# Sequence variants of a nanobody designed against oligoendopeptidase F

The target was bacterial oligoendopeptidase F.

Target sequence: MENDIKKLDSFKGHLHTSSHTLLNCLLLEEELLMTLTKLYSYASLKESTDRTNPSIQANSSKISALWTKVHTALSFIHNEILIFGEGTIEKYLTEETKLEPFRKSLLEILQKRQHTLHPLQ

Starting nanobody (numbered sequentially, as is the target): ELQLVESGGGLVQAGGSLTVSCAASGRTDSVYFYGWSRQAPGKERELVAVISKHGGIVYADTVKGRFTISRDNAKNTLYLQMNSLKPEDTAMYYCAAAVLGPSGIFYWGQGTQVTVSG

Backbone model:
């Protein structure tokens, strides 16, 4: 987990550099999300039947702390994509076919940015 | 709140196919990822498949090539198509969802039983 978080640091500020850089970062994000899912699945074995119990909430808070760390480390991805120049995501999708599975997610990020900014112009 | 309800479990012969479904309701627009896990008697819960909000899909090695996860956003329904079923696939299958923010919140359904005989 920590080694993967350190790998994320090498991508910060660089997602606009190339479609290959963006793809590799998104693949690492997927890998991190899978690792978290496995950890949460294992932890929930001990607490799977009572999600309203205070003891279950305390353990959910420990899992949530780990999630917060990872979420914070991943937050630059959305922020950098939001400031991509017009047409950059479409260009990258054409250049790098391995980005196609991420098409909907990438465009959703841009749609949220447009909804925030367009009424103010 | 988010609610998850599984259905479609049952008895099937080895080599057969079965699809289980999970209906999601409530705060579905807040879900980062959906998934399936399973628990066989006397075993730890095993992750089976995950689909992320941006369309990424990951499978456990034990089911790769045989199982397919999919999601219908219009119906808020998650599917697991299980082909070439084996007796070791016998388990209670649980739908899961993760809602993300500064902290993660996980939701689990009640489970649906899949039994593979022969």
């Amino acid at each position: 987990m920590e080694n993967d978080i350190k790998k994320l640091d090498s991508f910060k500020g660089h997602l606009h550099t190339s479609s290959h850089t963006l793809l590799n970062c998104l693949l690492l994000e997927e890998e991190l999300l899978m690792t978290l899912t496995k950890l949460y699945s294992y932890a929930s074995l001990k607490e799977s039947t009572d999600r309203t119990n205070p003891s279950i909430q305390a353990n959910s808070s420990k899992i949530s702390a780990l999630w917060t760390k990872v979420h914070t480390a991943l937050s630059f991805i959305h922020n950098e994509i939001l400031i991509f120049g017009e047409g950059t995501i479409e260009k990258y999708l054409t250049e790098e076919t391995k980005l196609e599975p991420f098409r909907k997610s990438l465009l959703e990020i841009l749609q949220k940015r447009q909804h925030t900014l367009h009424p103010l112009q | 709140e988010l609610q998850l309800v599984e259905s479609g479990g049952g008895l099937v012969q080895a080599g057969g196919s079965l699809t289980v479904s999970c209906a999601a309701s409530g705060r579905t627009d807040s879900v980062y990822f959906y998934g399936w896990s399973r628990q066989a008697p006397g075993k730890e819960r095993e992750l089976v498949a995950v689909i992320s909000k941006h369309g990424g899909i990951v499978y456990a090695d034990t089911v790769k090539g045989r199982f397919t996860i999919s999601r219908d956003n219009a119906k808020n329904t998650l599917y697991l198509q299980m082909n070439s079923l084996k007796p070791e696939d016998t388990a209670m299958y649980y739908c899961a969802a993760a809602v993300l923010g500064p902290s993660g919140i996980f939701y689990w359904g009640q489970g649906t039983q899949v039994t593979v005989s022969g």

All structures and changes in binding below came from computational prediction, and none was measured.

## 1. S103R

When introduced into the starting binder, S103R was predicted to improve binding. Both serine and arginine at this CDR3 position only grazed target W67, so direct contact did not explain the gain. Elsewhere, binder Y32 acquired a hydrogen bond to target E30, suggesting an indirect effect on how the loops sat. The change was carried forward into the parent sequence, the best design so far.

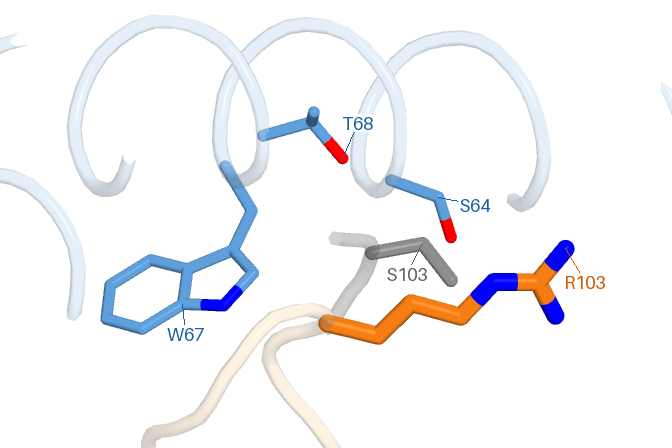
S103R with target S64, W67 and T68, showing the old side chain in gray, the new one in orange and target residues in blue. Here and below, any dashes link polar atoms that lie close in one sampled model; a bond that most other predictions lack is treated as absent in the text.

## 2. F33Y

Within the binder, the F33Y change greatly decreased predicted affinity. In the parent sequence, F33 of CDR1 rested against target L33, M34 and T37, whereas the candidate could not be placed reliably on the target. Tyrosine adds only a hydroxyl, which may have been hard to accommodate on this largely nonpolar patch. Phenylalanine was retained.

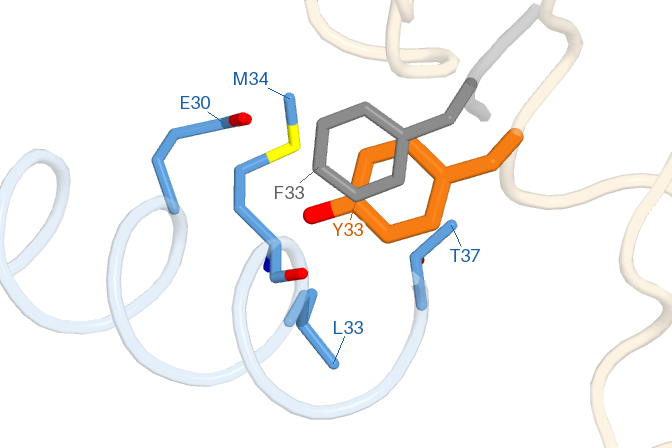
F33Y with target E30, L33, M34 and T37.

## 3. R103G

Introducing R103G gave looser predicted binding. The marginal contact between this CDR3 position and target W67 disappeared, as did the backbone hydrogen bond from binder G101 to the same tryptophan. Glycine allows more backbone freedom than arginine and may have left the loop less well positioned. The parent sequence kept R103.

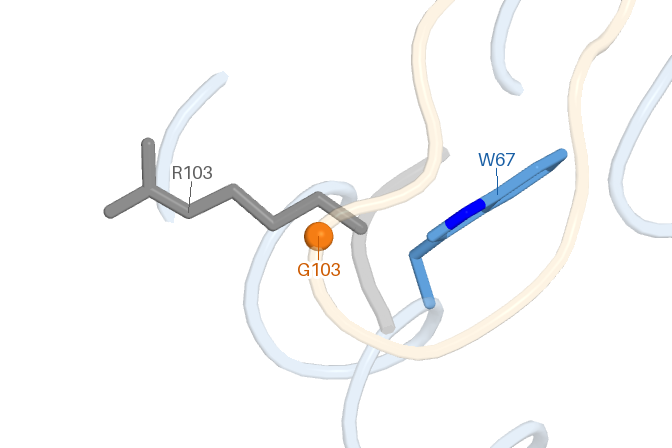
R103G with target W67.

## 4. S52G

With S52G, predicted affinity for the target worsened sharply. S52 in CDR2 had formed a hydrogen bond to target E30, and the glycine candidate had no dependable binding orientation. Removing the hydroxyl probably deprived the glutamate's carboxylate of an important partner. The change was discarded.

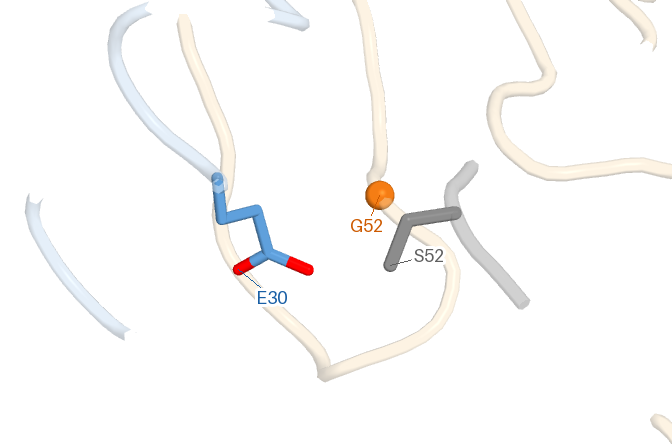
S52G with target E30.

## 5. F33L

When introduced into the parent sequence, F33L was predicted to impair binding severely. The CDR1 phenylalanine had covered target L33, M34 and T37, but the complex with leucine was too uncertain to interpret. Because leucine is also hydrophobic, the result suggested that the patch called for the size and flat face of a ring as well. F33 stayed in place.

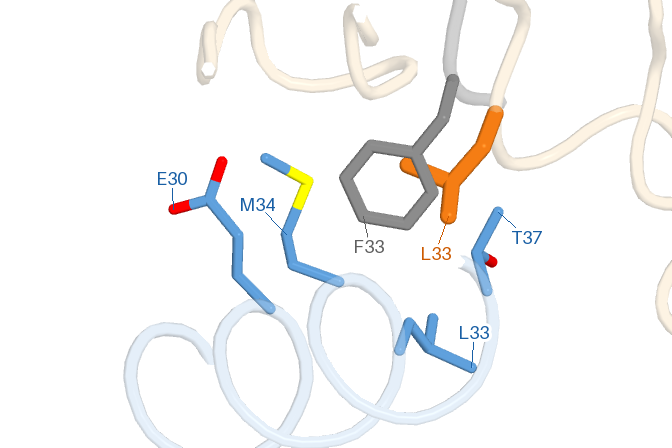
F33L with target E30, L33, M34 and T37.

## 6. Y32T

The Y32T change in CDR1 greatly decreased the binder's computed affinity. Tyrosine had lain against target E30 and L33 while hydrogen bonding to E30. With threonine, no reliable arrangement of the complex emerged. Threonine also carries a hydroxyl, but it was probably too short to reproduce these interactions, and it was not adopted.

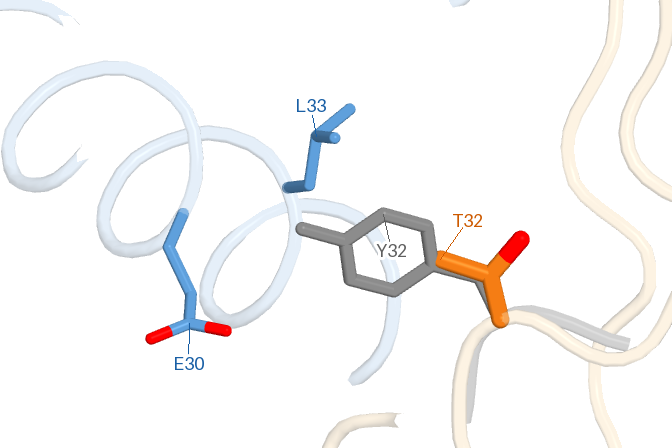
Y32T with target E30 and L33.

## 7. P102H

Introducing P102H left predicted binding about steady. The CDR3 proline had made a backbone hydrogen bond to target T68, and histidine made one to the adjacent target W67 instead. Contact ran through the main chain in both cases, which may explain why such different side chains performed alike. The parent sequence was unchanged.

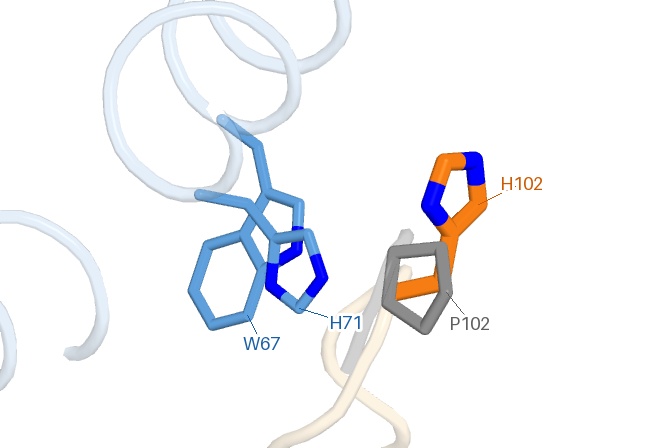
P102H with target W67 and H71.

## 8. Y32N

For the Y32N candidate, predicted affinity was much worse. Asparagine kept no consistent contact with the target, giving up the CDR1 tyrosine's hydrogen bond to target E30 and its packing against target E30 and L33. As with threonine, the ability to form hydrogen bonds appeared insufficient without the reach and surface of the ring. Y32 was retained.

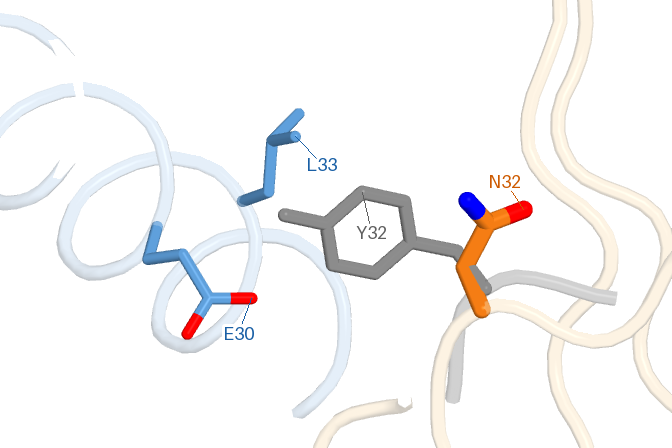
Y32N with target E30 and L33.

## 9. S52Y

When placed in CDR2, S52Y was predicted to impair binding severely. Serine had hydrogen bonded to target E30, whereas the position of the tyrosine candidate on the target remained uncertain. Tyrosine holds its hydroxyl much farther from the backbone, on a ring that may not have fitted. Together with S52G, this suggested a need for a small polar side chain, and serine was kept.

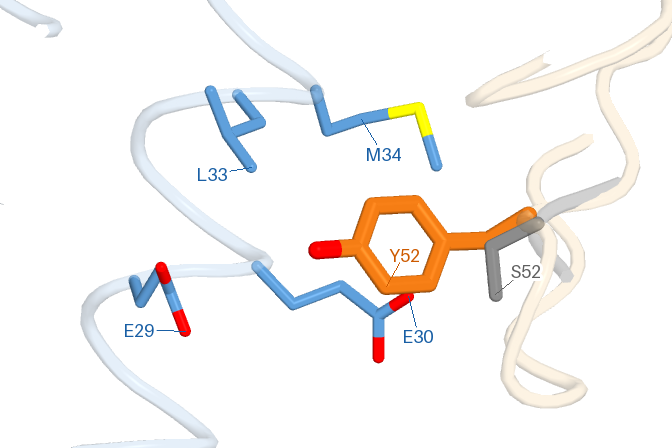
S52Y, with the variant overlaid on the pose of the parent sequence, beside target E29, E30, L33 and M34.

## 10. G104F

Within the binder, the G104F change increased predicted affinity. Glycine at this CDR3 position had offered a backbone hydrogen bond to target Y40. Phenylalanine exchanged that bond for packing against target L36, T37, Y40 and W67. Burying a ring among these largely nonpolar and aromatic groups probably outweighed the lost polar contact. The candidate, S103R+G104F, became the parent sequence.

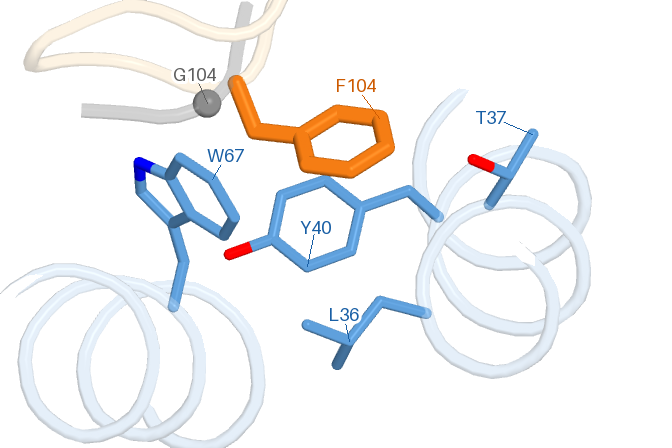
G104F with target L36, T37, Y40 and W67.

## 11. Y32G

Introducing Y32G led to looser modelled binding. In the new parent sequence, the CDR1 tyrosine leaned on target L33, while glycine made no lasting contact. Loss of this nonpolar packing was a plausible cause. The penalty was milder than for threonine or asparagine, although those had been assessed in a different parent sequence. The change was not kept.

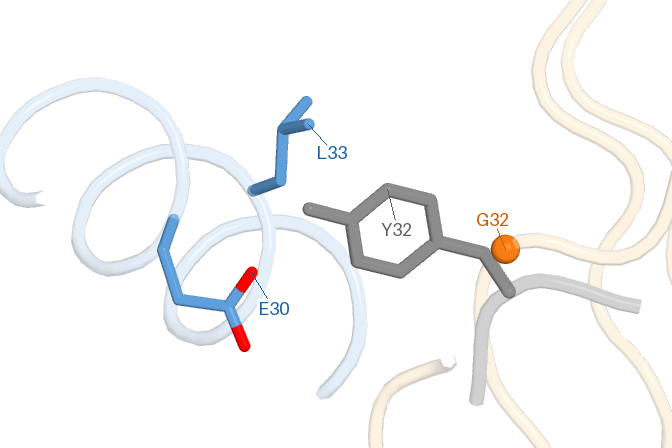
Y32G with target E30 and L33.

## 12. G101K

With G101K, computed affinity for the target worsened. The CDR3 glycine had formed a backbone hydrogen bond to target W67, and lysine found no stable contact to replace it. Binder R103 gained packing against target W67, and binder F106 against target Y40, but these additions apparently did not compensate. G101 was retained.

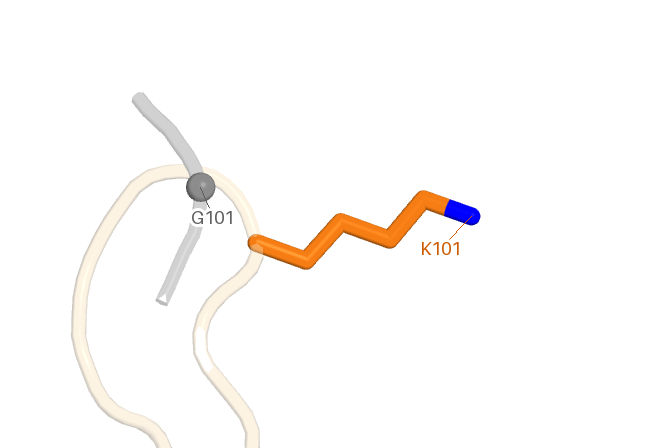
G101K, with no target residue near enough to be drawn.

## 13. F33H

When introduced into CDR1, F33H was predicted to impair binding. Histidine preserved the packing against target L33, M34 and T37 and added a hydrogen bond to T37, so the contacts alone did not account for the decline. One possibility was that burying the more polar ring cost more than the new bond returned. The parent sequence kept phenylalanine.

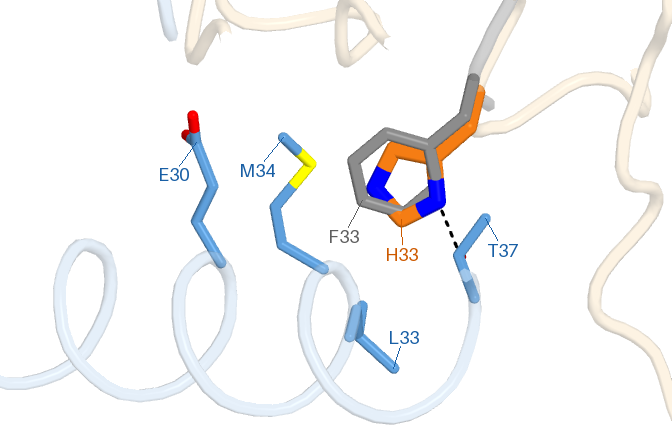
F33H with target E30, L33, M34 and T37.

## 14. G101W

The G101W change in CDR3 did not appreciably alter predicted affinity. Tryptophan settled against target H71 and Q121, while the backbone hydrogen bonds from binder G101 and P102 to target W67 were lost. The new packing may have roughly offset that loss, whereas lysine at this position had supplied no contact of its own. The change was not carried forward.

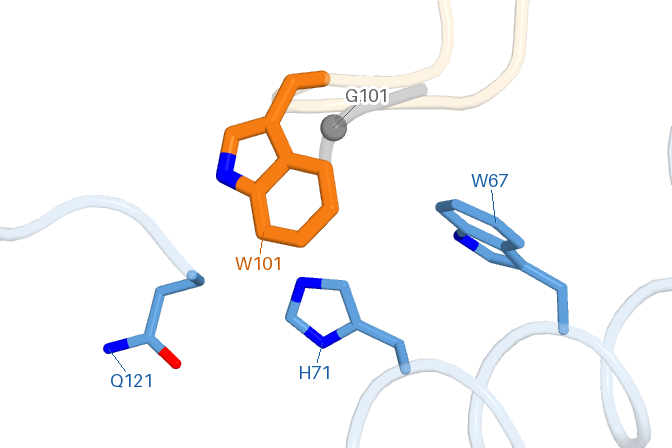
G101W with target W67, H71 and Q121.

## 15. Y32I

Introducing Y32I produced much looser predicted binding. Isoleucine only brushed target L33, against which tyrosine had packed. Binder F33 also lost contact with target T37, and binder G101 lost its backbone hydrogen bond to target W67. The branched side chain therefore seemed a poor substitute for the ring, with effects reaching from CDR1 into CDR3. Tyrosine was kept.

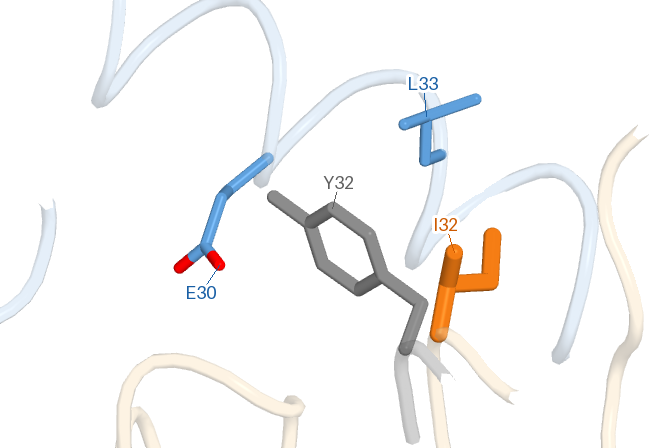
Y32I with target E30 and L33.

## 16. V58W

For the V58W candidate, predicted affinity improved. Valine at this CDR2 position had contacted target M34, and tryptophan kept that contact while extending to target K38. Binder F106 also gained packing against target Y40. A broad indole ring suits both methionine and the long side chain of lysine, and the added coverage probably contributed. V58W+S103R+G104F became the parent sequence.

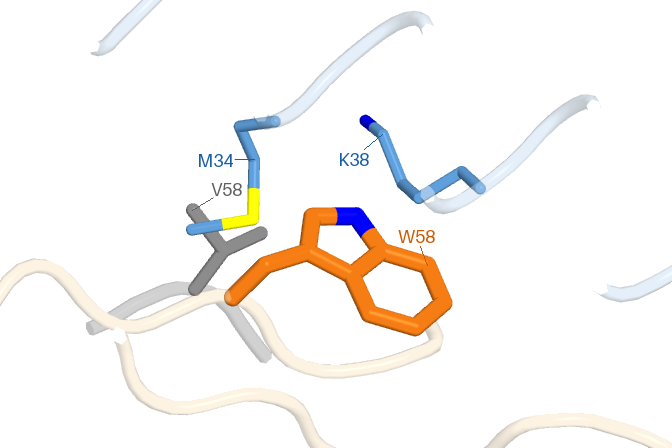
V58W with target M34 and K38.

## 17. F33Y

When introduced into the updated parent sequence, F33Y was again predicted to impair binding severely. This time the CDR1 tyrosine retained the packing against target L33, M34 and T37 and hydrogen bonded to the backbone of M34, but binder Y32 lost its packing against target E30. Accommodating the hydroxyl may have disturbed the adjacent ring or carried a burial cost that the bond did not repay. The change was rejected.

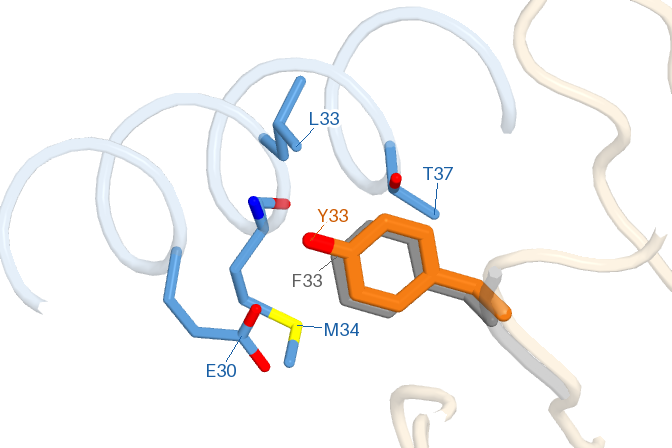
F33Y with target E30, L33, M34 and T37.

## 18. S52T

Within CDR2, the S52T change decreased the binder's computed affinity. Threonine kept the hydrogen bond to target E30 and also pressed against that residue, while binder W108 gained contact with target S44. These contacts offered no clear reason for the decline, although the extra methyl group may have crowded a closely fitted polar site. Serine was retained.

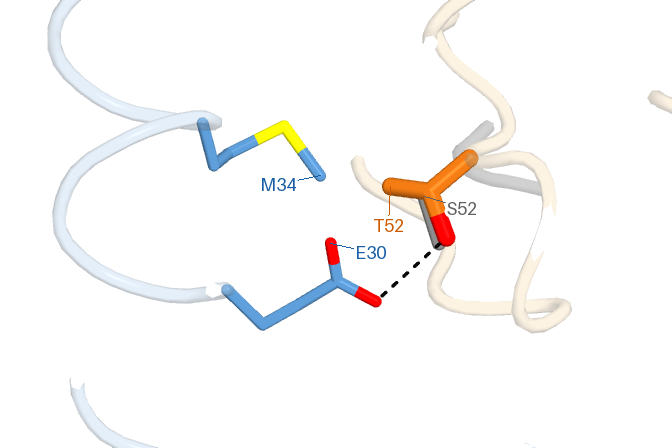
S52T with target E30 and M34.

## 19. P102T

Introducing P102T gave essentially steady predicted binding. Threonine reproduced the CDR3 proline's backbone hydrogen bond to target W67. This agreed with the histidine result and suggested that the position contributed mainly through its main chain. The parent sequence was left as it stood.

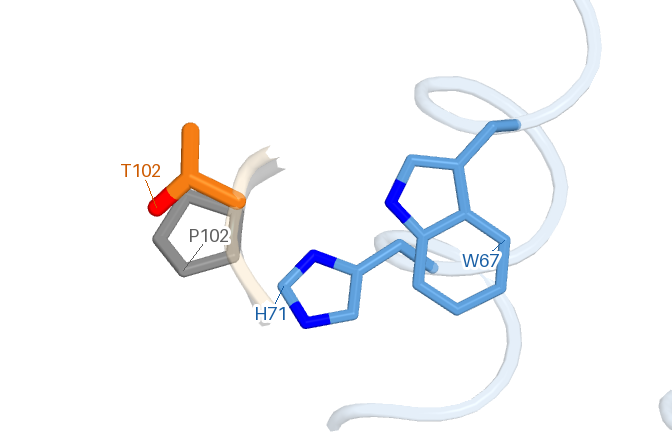
P102T with target W67 and H71.

## Final design

The best candidate was V58W+S103R+G104F. It ranked far above the starting nanobody in predicted binding, and its interface was modelled with confidence.

Final sequence: ELQLVESGGGLVQAGGSLTVSCAASGRTDSVYFYGWSRQAPGKERELVAVISKHGGIWYADTVKGRFTISRDNAKNTLYLQMNSLKPEDTAMYYCAAAVLGPRFIFYWGQGTQVTVSG

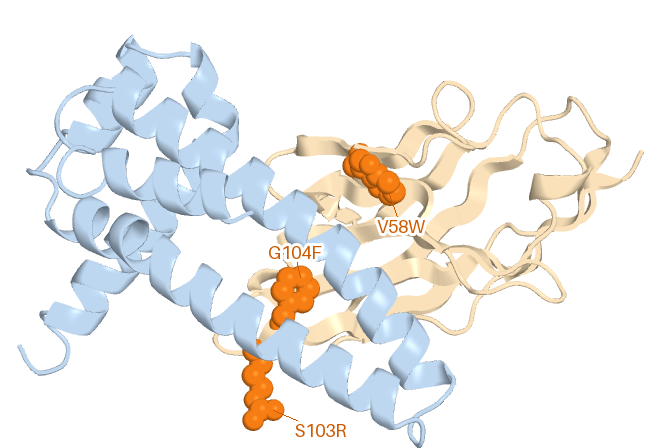
The final complex, with the target in pale blue, the binder in pale orange and the side chains that differ from the start as orange spheres.

## What the predictions favored for this target

The predictions favored aromatic side chains along the helical target surface from L33 to Y40. Binder F33 covered target L33, M34 and T37, binder W58 spanned target M34 and K38, and binder F104 bridged target L36, T37, Y40 and W67. Larger rings improved predicted binding at binder positions 58 and 104. Position 33 favored phenylalanine specifically, since aliphatic leucine and the more polar histidine and tyrosine all fared worse, even where a hydrogen bond was added.

Around target E30, the predictions favored hydrogen bond donors of particular sizes. Binder Y32, S52 and H54 all bonded to this glutamate in the final model. Position 32 did best with tyrosine, whose ring also reached target L33, and position 52 did best with serine, for which even threonine was an inferior replacement. Binder H54 additionally contacted target F102 and S105, but it was not varied, so its importance remained untested. The same applied to the contacts made by binder V50, L100 and F106 and by framework residues R45, L47 and W108.

Near target W67, the favored CDR3 made backbone hydrogen bonds through binder G101 and P102. Position 102 accepted histidine or threonine, and position 101 accepted tryptophan but not lysine. Arginine was preferred to serine or glycine at position 103, possibly through an indirect effect. Overall, the predictions argued against removing the ring at binder position 32, making position 33 polar or aliphatic, and either shrinking or enlarging the serine at position 52.